# Mutations in an antibody Fv designed against a ribbon-helix-helix protein

The target was a ribbon-helix-helix domain-containing protein from the Rhizobium/Agrobacterium group.

Target sequence: MEEHFPNQRDEPLTSEDLSVCNHVLDDLCARMGITDNETVARLASIIIELYRQGVHEPEQLKLLAGATRDDPDA

Starting Fv, numbered sequentially along each chain: VH: QVQLVQSGAEVKKPGASVKVSCKASGYTFTDHKINWMRQAPGQGLEWMGWIFPGNGFATYADKFQGRVTFTLDTSISTAYMELSRLRSDDTAVYYCARVDHDTTGDAYWGQGTLVTVSS VL: DVVMTQSPLSLPVTLGQPASISCRSSQSVLFDLGIERLHWYLQKPGQSPQLLIYLVSNRLSGVPDRFSGSGSGTDFTLKISRVEAEDVGVYYCMQKYGITYTFGQGTKLEIK

Backbone model:
Amino acid sequence: MEEHFPNQRDEPLTSEDLSVCNHVLDDLCARMGITDNETVARLASIIIELYRQGVHEPEQLKLLAGATRDDPDA
Amino acid sequence: QVQLVQSGAEVKKPGASVKVSCKASGYTFTDHKINWMRQAPGQGLEWMGWIFPGNGFATYADKFQGRVTFTLDTSISTAYMELSRLRSDDTAVYYCARVDHDTTGDAYWGQGTLVTVSS
Amino acid sequence: DVVMTQSPLSLPVTLGQPASISCRSSQSVLFDLGIERLHWYLQKPGQSPQLLIYLVSNRLSGVPDRFSGSGSGTDFTLKISRVEAEDVGVYYCMQKYGITYTFGQGTKLEIK
């Protein structure tokens, strides 16, 4: 288990962090054919939550956020 | 070098359709959306929608829904925009573009295609 | 239904003087992920539009540092600290809201 910096967990995301999250969101919306703003907002929330949990790699974010969105029980 | 090359100018009558092509090179065509914009003479830019070549999914601005269709031929890395039931106020330069605003800040625009609609 | 409103629409400027262009969104651009997805383009006469600034304030490589972007919420500004002859053209703000884009009407910058 790698030690996680407290500022990444408890502080506002930086613009660089959000740029990664925005890229992931945009790519997933295109790949999954998502057009409505409510679904975009839900996917954005999933991506942010994964990012705050320490998933920072764009390809891992795409994989996990895509899988999480496909399971509506979350 | 990323390049988008569009088909040549078109002259059409009201009620006709026009199909503009956009051939991409210098990158993996299926990895990036293609946006379509237009610009009437002396007017500003309008976003018409985008298509994702990776899966063929397209979305359209409300103003153009029902009149515009985006299609692809991935074997030749080419996107198409077809606008139907043309009116004189559809006279414009039509652009395709690949934009990556949220990552590298890259934007690549085609040279534009003038479509003139007149009787 | 997002509308981007630019002002002024026509901007005559004396060489070497500052210029400021405003862009206002009808809806907050913080909708998705808390970052303003607001970009600035320049269209020089006879050319396709060229990106200058992305995500409010990030200059593209090769864009002179006399260009700067700022703003938040619904109000955004492009500033040119010292206008040069090569800056003439039409400036557009562009917003991404969800998965859709909207352009402002454009600001034509001219040397008077």

All structures and outcomes below are computational predictions, untested by experiment.

## Heavy-chain N55L

Heavy-chain N55, in CDR-H2, hydrogen-bonded to the backbone of target A30 and R31. With N55L, the predicted hold on the target loosened sharply. No reliable pose emerged, probably because leucine cannot replace the amide's hydrogen bonds.

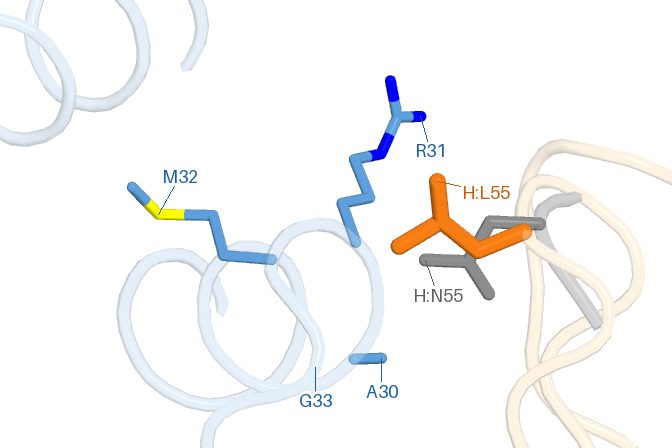
Heavy-chain N55L near target A30, R31, M32 and G33, with the old side chain gray, the new one orange and target residues blue. The close-ups each come from a single predicted structure, whose polar contacts are dashed; the discussion ignores those that don't recur across predictions.

## Light-chain F31M

Light-chain F31, in CDR-L1, rested against target N37 and A41. The F31M variant was predicted to bind much like the parent and was not kept. Methionine made no steady contact, but light-chain Y97 reached target N37, perhaps compensating.

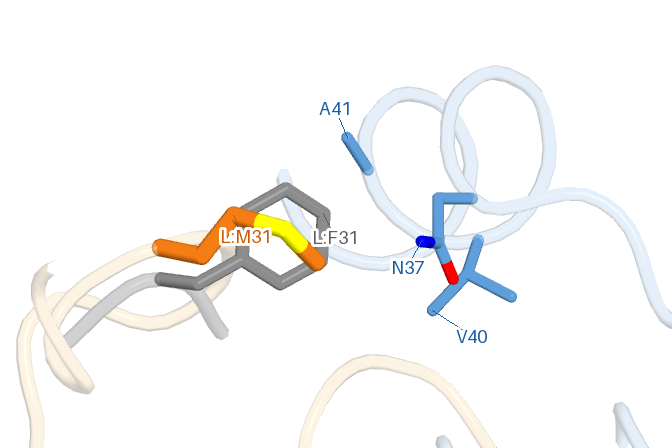
Light-chain F31M near target N37, V40 and A41.

## Heavy-chain F57H+T103S + light-chain L33I

Heavy-chain F57 and T103 touched target G33 and H23, respectively, while light-chain L33 lay among target C21, N22, L25, A44 and I48. The combination was modelled as binding-neutral and was set aside. All three replacements kept their partners, suggesting tolerance of conservative changes, although heavy-chain D102 lost its backbone hydrogen bond to target S19.

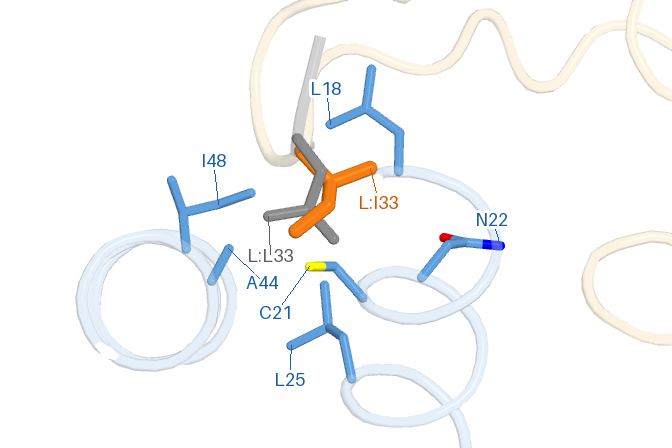
Light-chain L33I near target C21, N22, L25, A44 and I48.

## Heavy-chain T104F

Heavy-chain T104, in CDR-H3, had no stable target contact. For the T104F variant, predicted affinity improved, and it became the parent. The ring packed against target N22 and H23, and heavy-chain H101 also engaged H23. Light-chain R37 replaced heavy-chain K33 in a salt bridge with target D26, while heavy-chain D102 lost both its bond to target S19 and its repulsive approach to D26. Added packing and better charge pairing plausibly both helped.

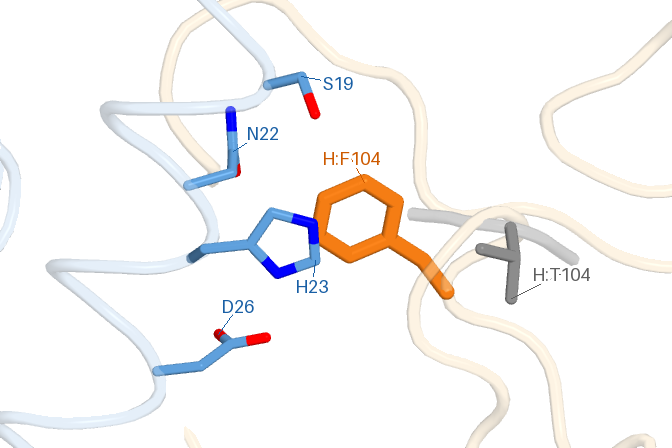
Heavy-chain T104F near target S19, N22, H23 and D26, with the earlier binder superposed on the new pose.

## Light-chain D32I+Y97R

Light-chain D32 made a backbone hydrogen bond to target N22, and light-chain Y97, in CDR-L3, touched target N37. Following D32I+Y97R, the modelled complex showed severely impaired binding. The binder could not be placed reliably, and neither mutation could be singled out as the cause.

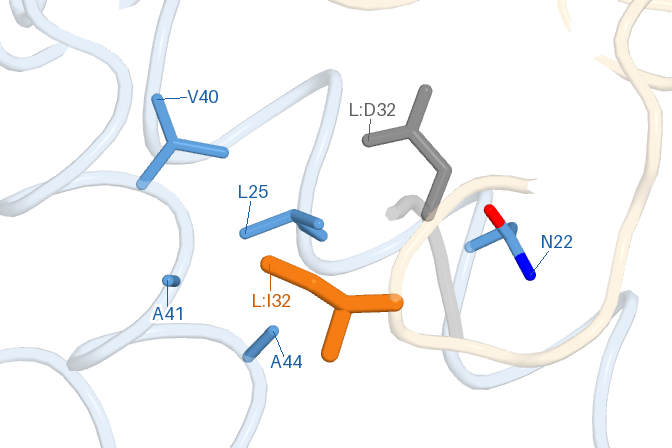
Light-chain D32I near target N22, L25, V40, A41 and A44.

## Light-chain D32P+E36N

Light-chain D32 bonded to target N22, whereas light-chain E36, also in CDR-L1, had no steady target partner. With D32P+E36N, the predicted hold loosened. Proline met target A41 and A44, while the asparagine stayed unengaged. Heavy-chain D102 and T103 gained packing, but heavy-chain H101 lost target H23 and heavy-chain F104 lost target N22. This CDR-H3 rearrangement may have outweighed the new contacts.

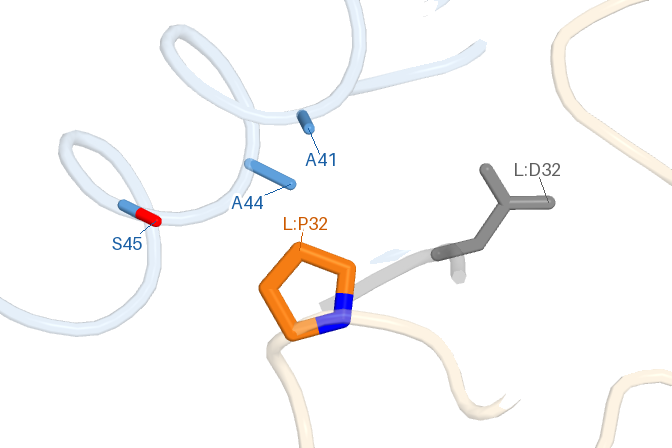
Light-chain D32P near target A41, A44 and S45, with the earlier binder superposed on the new pose.

## Heavy-chain H101Y

Heavy-chain H101 held target H23 through packing and a backbone hydrogen bond. The H101Y variant was predicted to bind far more loosely. The pose shifted, leaving tyrosine without steady contact. Heavy-chain F104 lost target H23, and the salt bridge with target D26 reverted from light-chain R37 to heavy-chain K33. This parent apparently could not accommodate the larger ring in its existing pose.

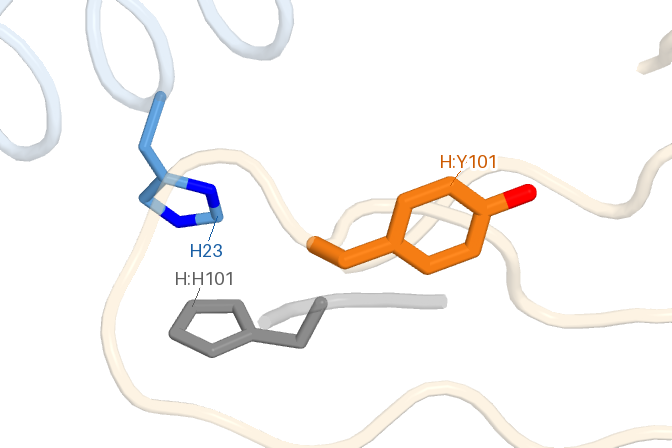
Heavy-chain H101Y near target H23.

## Light-chain F31M+L33R

In this parent, light-chain F31 touched target V40 and A41, and light-chain L33 occupied the patch around target L25, A44 and I48. F31M+L33R was a large predicted loss for binding, with no dependable pose. Since F31M had been neutral in the starting design, the likelier cause was arginine's charge on a mostly nonpolar surface.

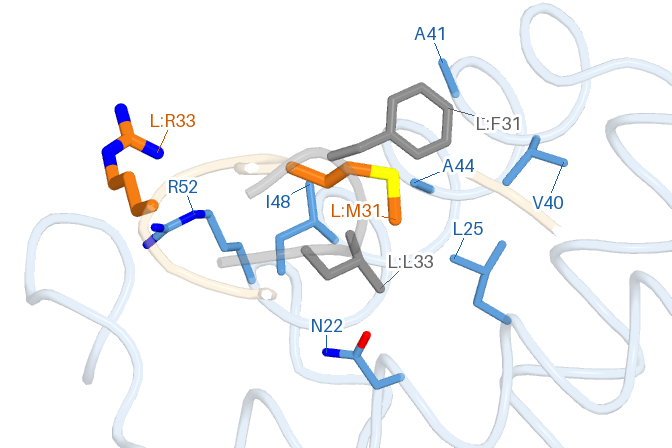
Light-chain F31M+L33R near target L25, V40, A41, A44, I48 and R52, with the variant superposed on the earlier pose.

## Light-chain G98D

Light-chain G98, in CDR-L3, only grazed target N37 and V40. For the G98D variant, computed affinity declined steeply. No convincing complex formed; the site may lack room for aspartate or need glycine's backbone flexibility.

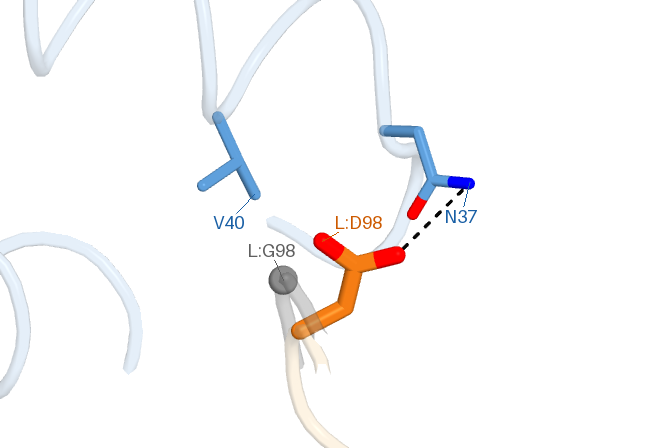
Light-chain G98D near target N37 and V40.

## Heavy-chain F57S+H101D + light-chain G98N

Heavy-chain F57 covered target G33 and T35, heavy-chain H101 held target H23, and light-chain G98 skimmed target N37 and V40. Following these mutations, the complex showed greatly impaired predicted binding. Its pose was uncertain, and either the lost rings or the replaced glycine could have contributed.

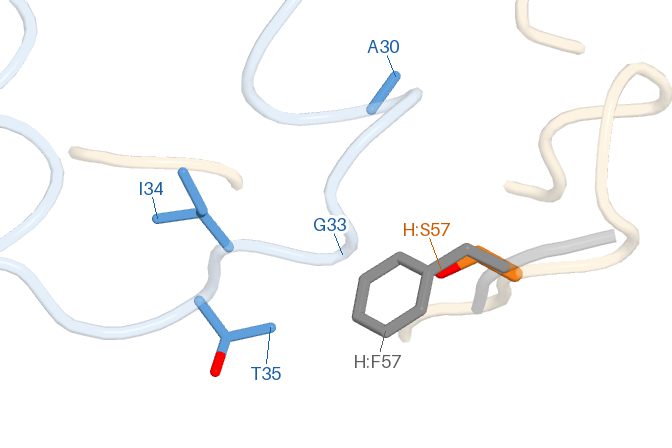
Heavy-chain F57S near target A30, G33, I34 and T35.

## Heavy-chain N55Q+F104N

Heavy-chain N55 bonded to the target backbone at A30 and R31, and heavy-chain F104 lay against target N22 and H23. With N55Q+F104N, the modelled hold loosened. Glutamine merely touched target R31, the new asparagine contacted target N22 and hydrogen-bonded to D26, and heavy-chain H101 lost its bond to target H23. The new polar contact seemingly did not repay the lost bonds and aromatic packing.

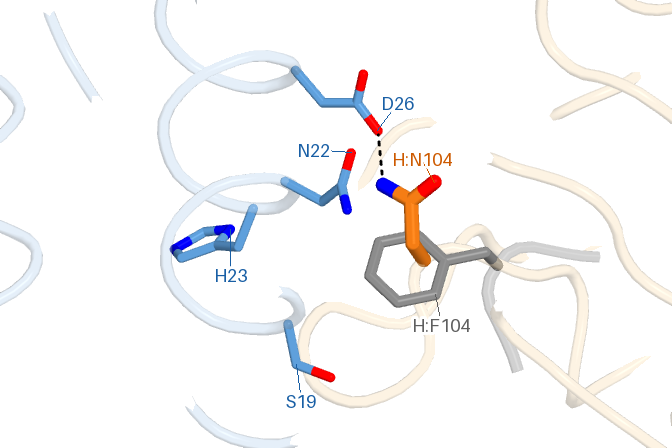
Heavy-chain F104N near target S19, N22, H23 and D26.

## Heavy-chain F57G+F104N + light-chain L33V

Heavy-chain F57 contacted target G33 and T35, heavy-chain F104 contacted target N22 and H23, and light-chain L33 filled the patch around target L25. The combination was a large loss for predicted binding. No trustworthy pose remained, possibly because three hydrophobic side chains shrank at once.

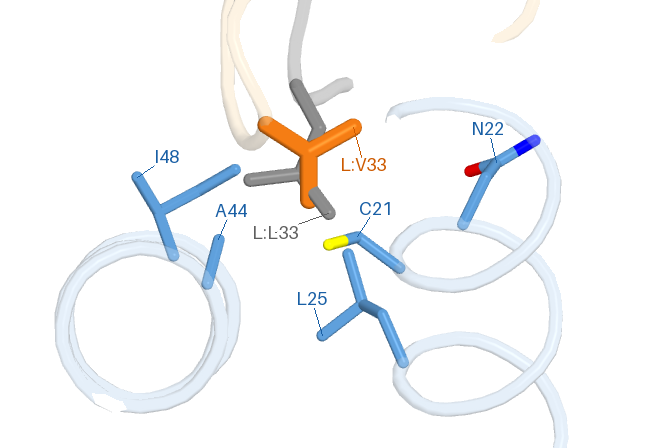
Light-chain L33V near target C21, N22, L25, A44 and I48.

## Heavy-chain H101Y + light-chain D32P+I99T

Heavy-chain H101 engaged target H23, and light-chain D32 bonded to target N22. Light-chain I99, in CDR-L3, touched target T35 and made a backbone hydrogen bond to target N37. For this variant, predicted affinity improved, and it replaced the T104F design as parent.

Tyrosine preserved both interactions with target H23, proline nestled against target L25, V40 and A44, and threonine met target C29 and T35. Heavy-chain T59 also reached target T35. H101Y had fared poorly alone, as had D32P with E36N, so their effects apparently depended on context. I99T may have helped them fit, but was never tested alone.

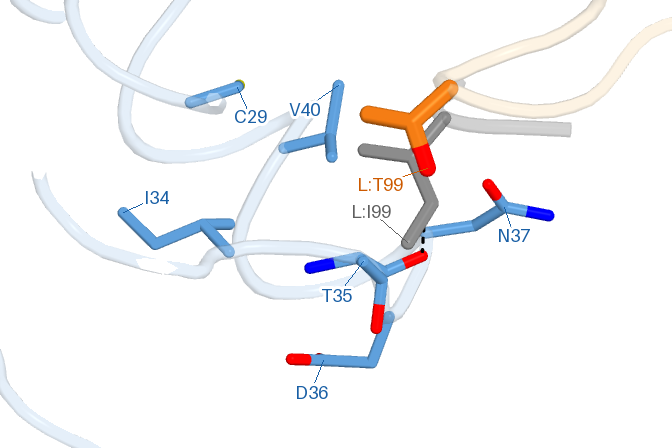
Light-chain I99T near target C29, T35, N37 and V40.

## Light-chain F31W

Light-chain F31 lay against target N37 and A41. The F31W variant was expected to bind more loosely than the parent. Tryptophan hydrogen-bonded to target N22 and contacted target L25 and V40, while light-chain P32 lost L25. The bulkier ring probably competed with its neighbour for that surface.

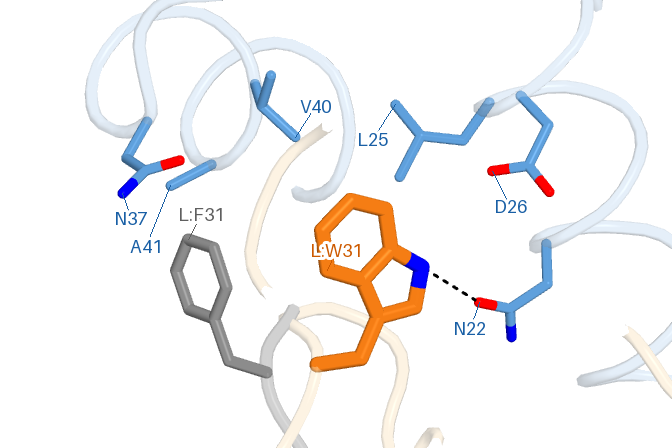
Light-chain F31W near target N22, L25, N37, V40 and A41.

## Light-chain I35L+L38F

In CDR-L1, light-chain I35 touched target L18, S19 and N22, while light-chain L38 had no steady target contact. Following I35L+L38F, the modelled complex showed improved binding, and both mutations were kept. Leucine retained target L18 and N22, phenylalanine remained unengaged, and light-chain R37 lost its packing against target N22. These contacts did not explain the gain.

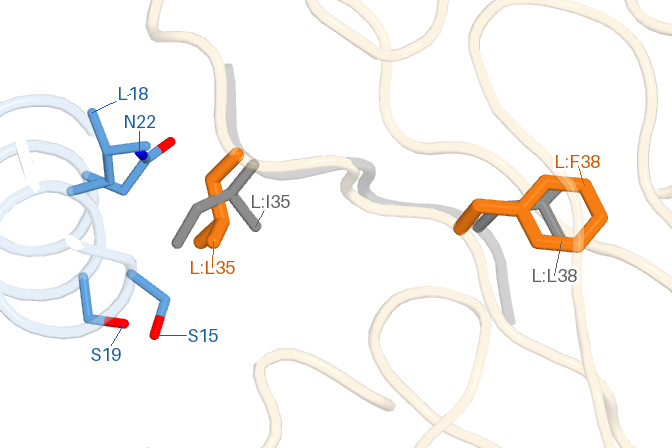
Light-chain I35L+L38F near target S15, L18, S19 and N22.

## Heavy-chain H101Y+T104F + light-chain D32P+I35L+L38F+I99T

The best design carried these six mutations and was predicted to bind far better than the start, with a confidently modelled interface.

Final Fv: VH: QVQLVQSGAEVKKPGASVKVSCKASGYTFTDHKINWMRQAPGQGLEWMGWIFPGNGFATYADKFQGRVTFTLDTSISTAYMELSRLRSDDTAVYYCARVDYDTFGDAYWGQGTLVTVSS VL: DVVMTQSPLSLPVTLGQPASISCRSSQSVLFPLGLERFHWYLQKPGQSPQLLIYLVSNRLSGVPDRFSGSGSGTDFTLKISRVEAEDVGVYYCMQKYGTTYTFGQGTKLEIK

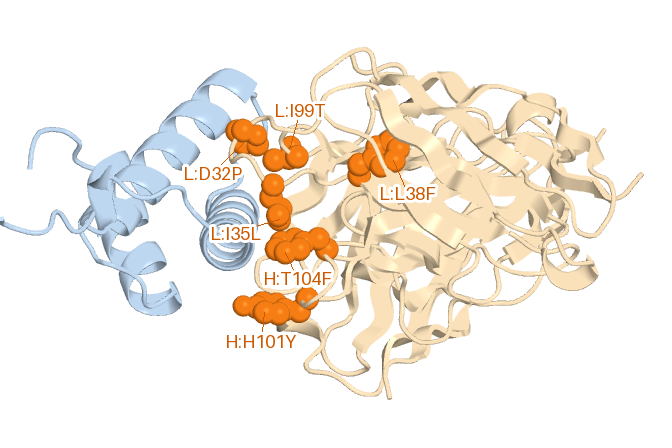
The final complex, with the target pale blue, the binder pale orange and side chains differing from the start as orange spheres.

## What the predictions favored

On the target's helical surface around L18, L25, V40, A44 and I48, the predictions favored well-fitted nonpolar light-chain residues: F31, P32, L33 and L35. Methionine at position 31 and isoleucine at 33 were tolerated in the starting design. Target D26 paired with positively charged light-chain R37 and K96, while target H23 suited aromatic heavy-chain F104 and Y101. That tyrosine was favored only alongside light-chain P32 and T99. From target A30 to T35, heavy-chain W50, F52 and F57 supplied aromatic packing, and the short amide of heavy-chain N55 bonded to the backbone.

The predictions disfavored leucine at heavy-chain 55, tryptophan at light-chain 31 and aspartate in place of light-chain G98. Combined mutations also argued, less directly, against charge at light-chain 33 and small residues at heavy-chain 57 and 104.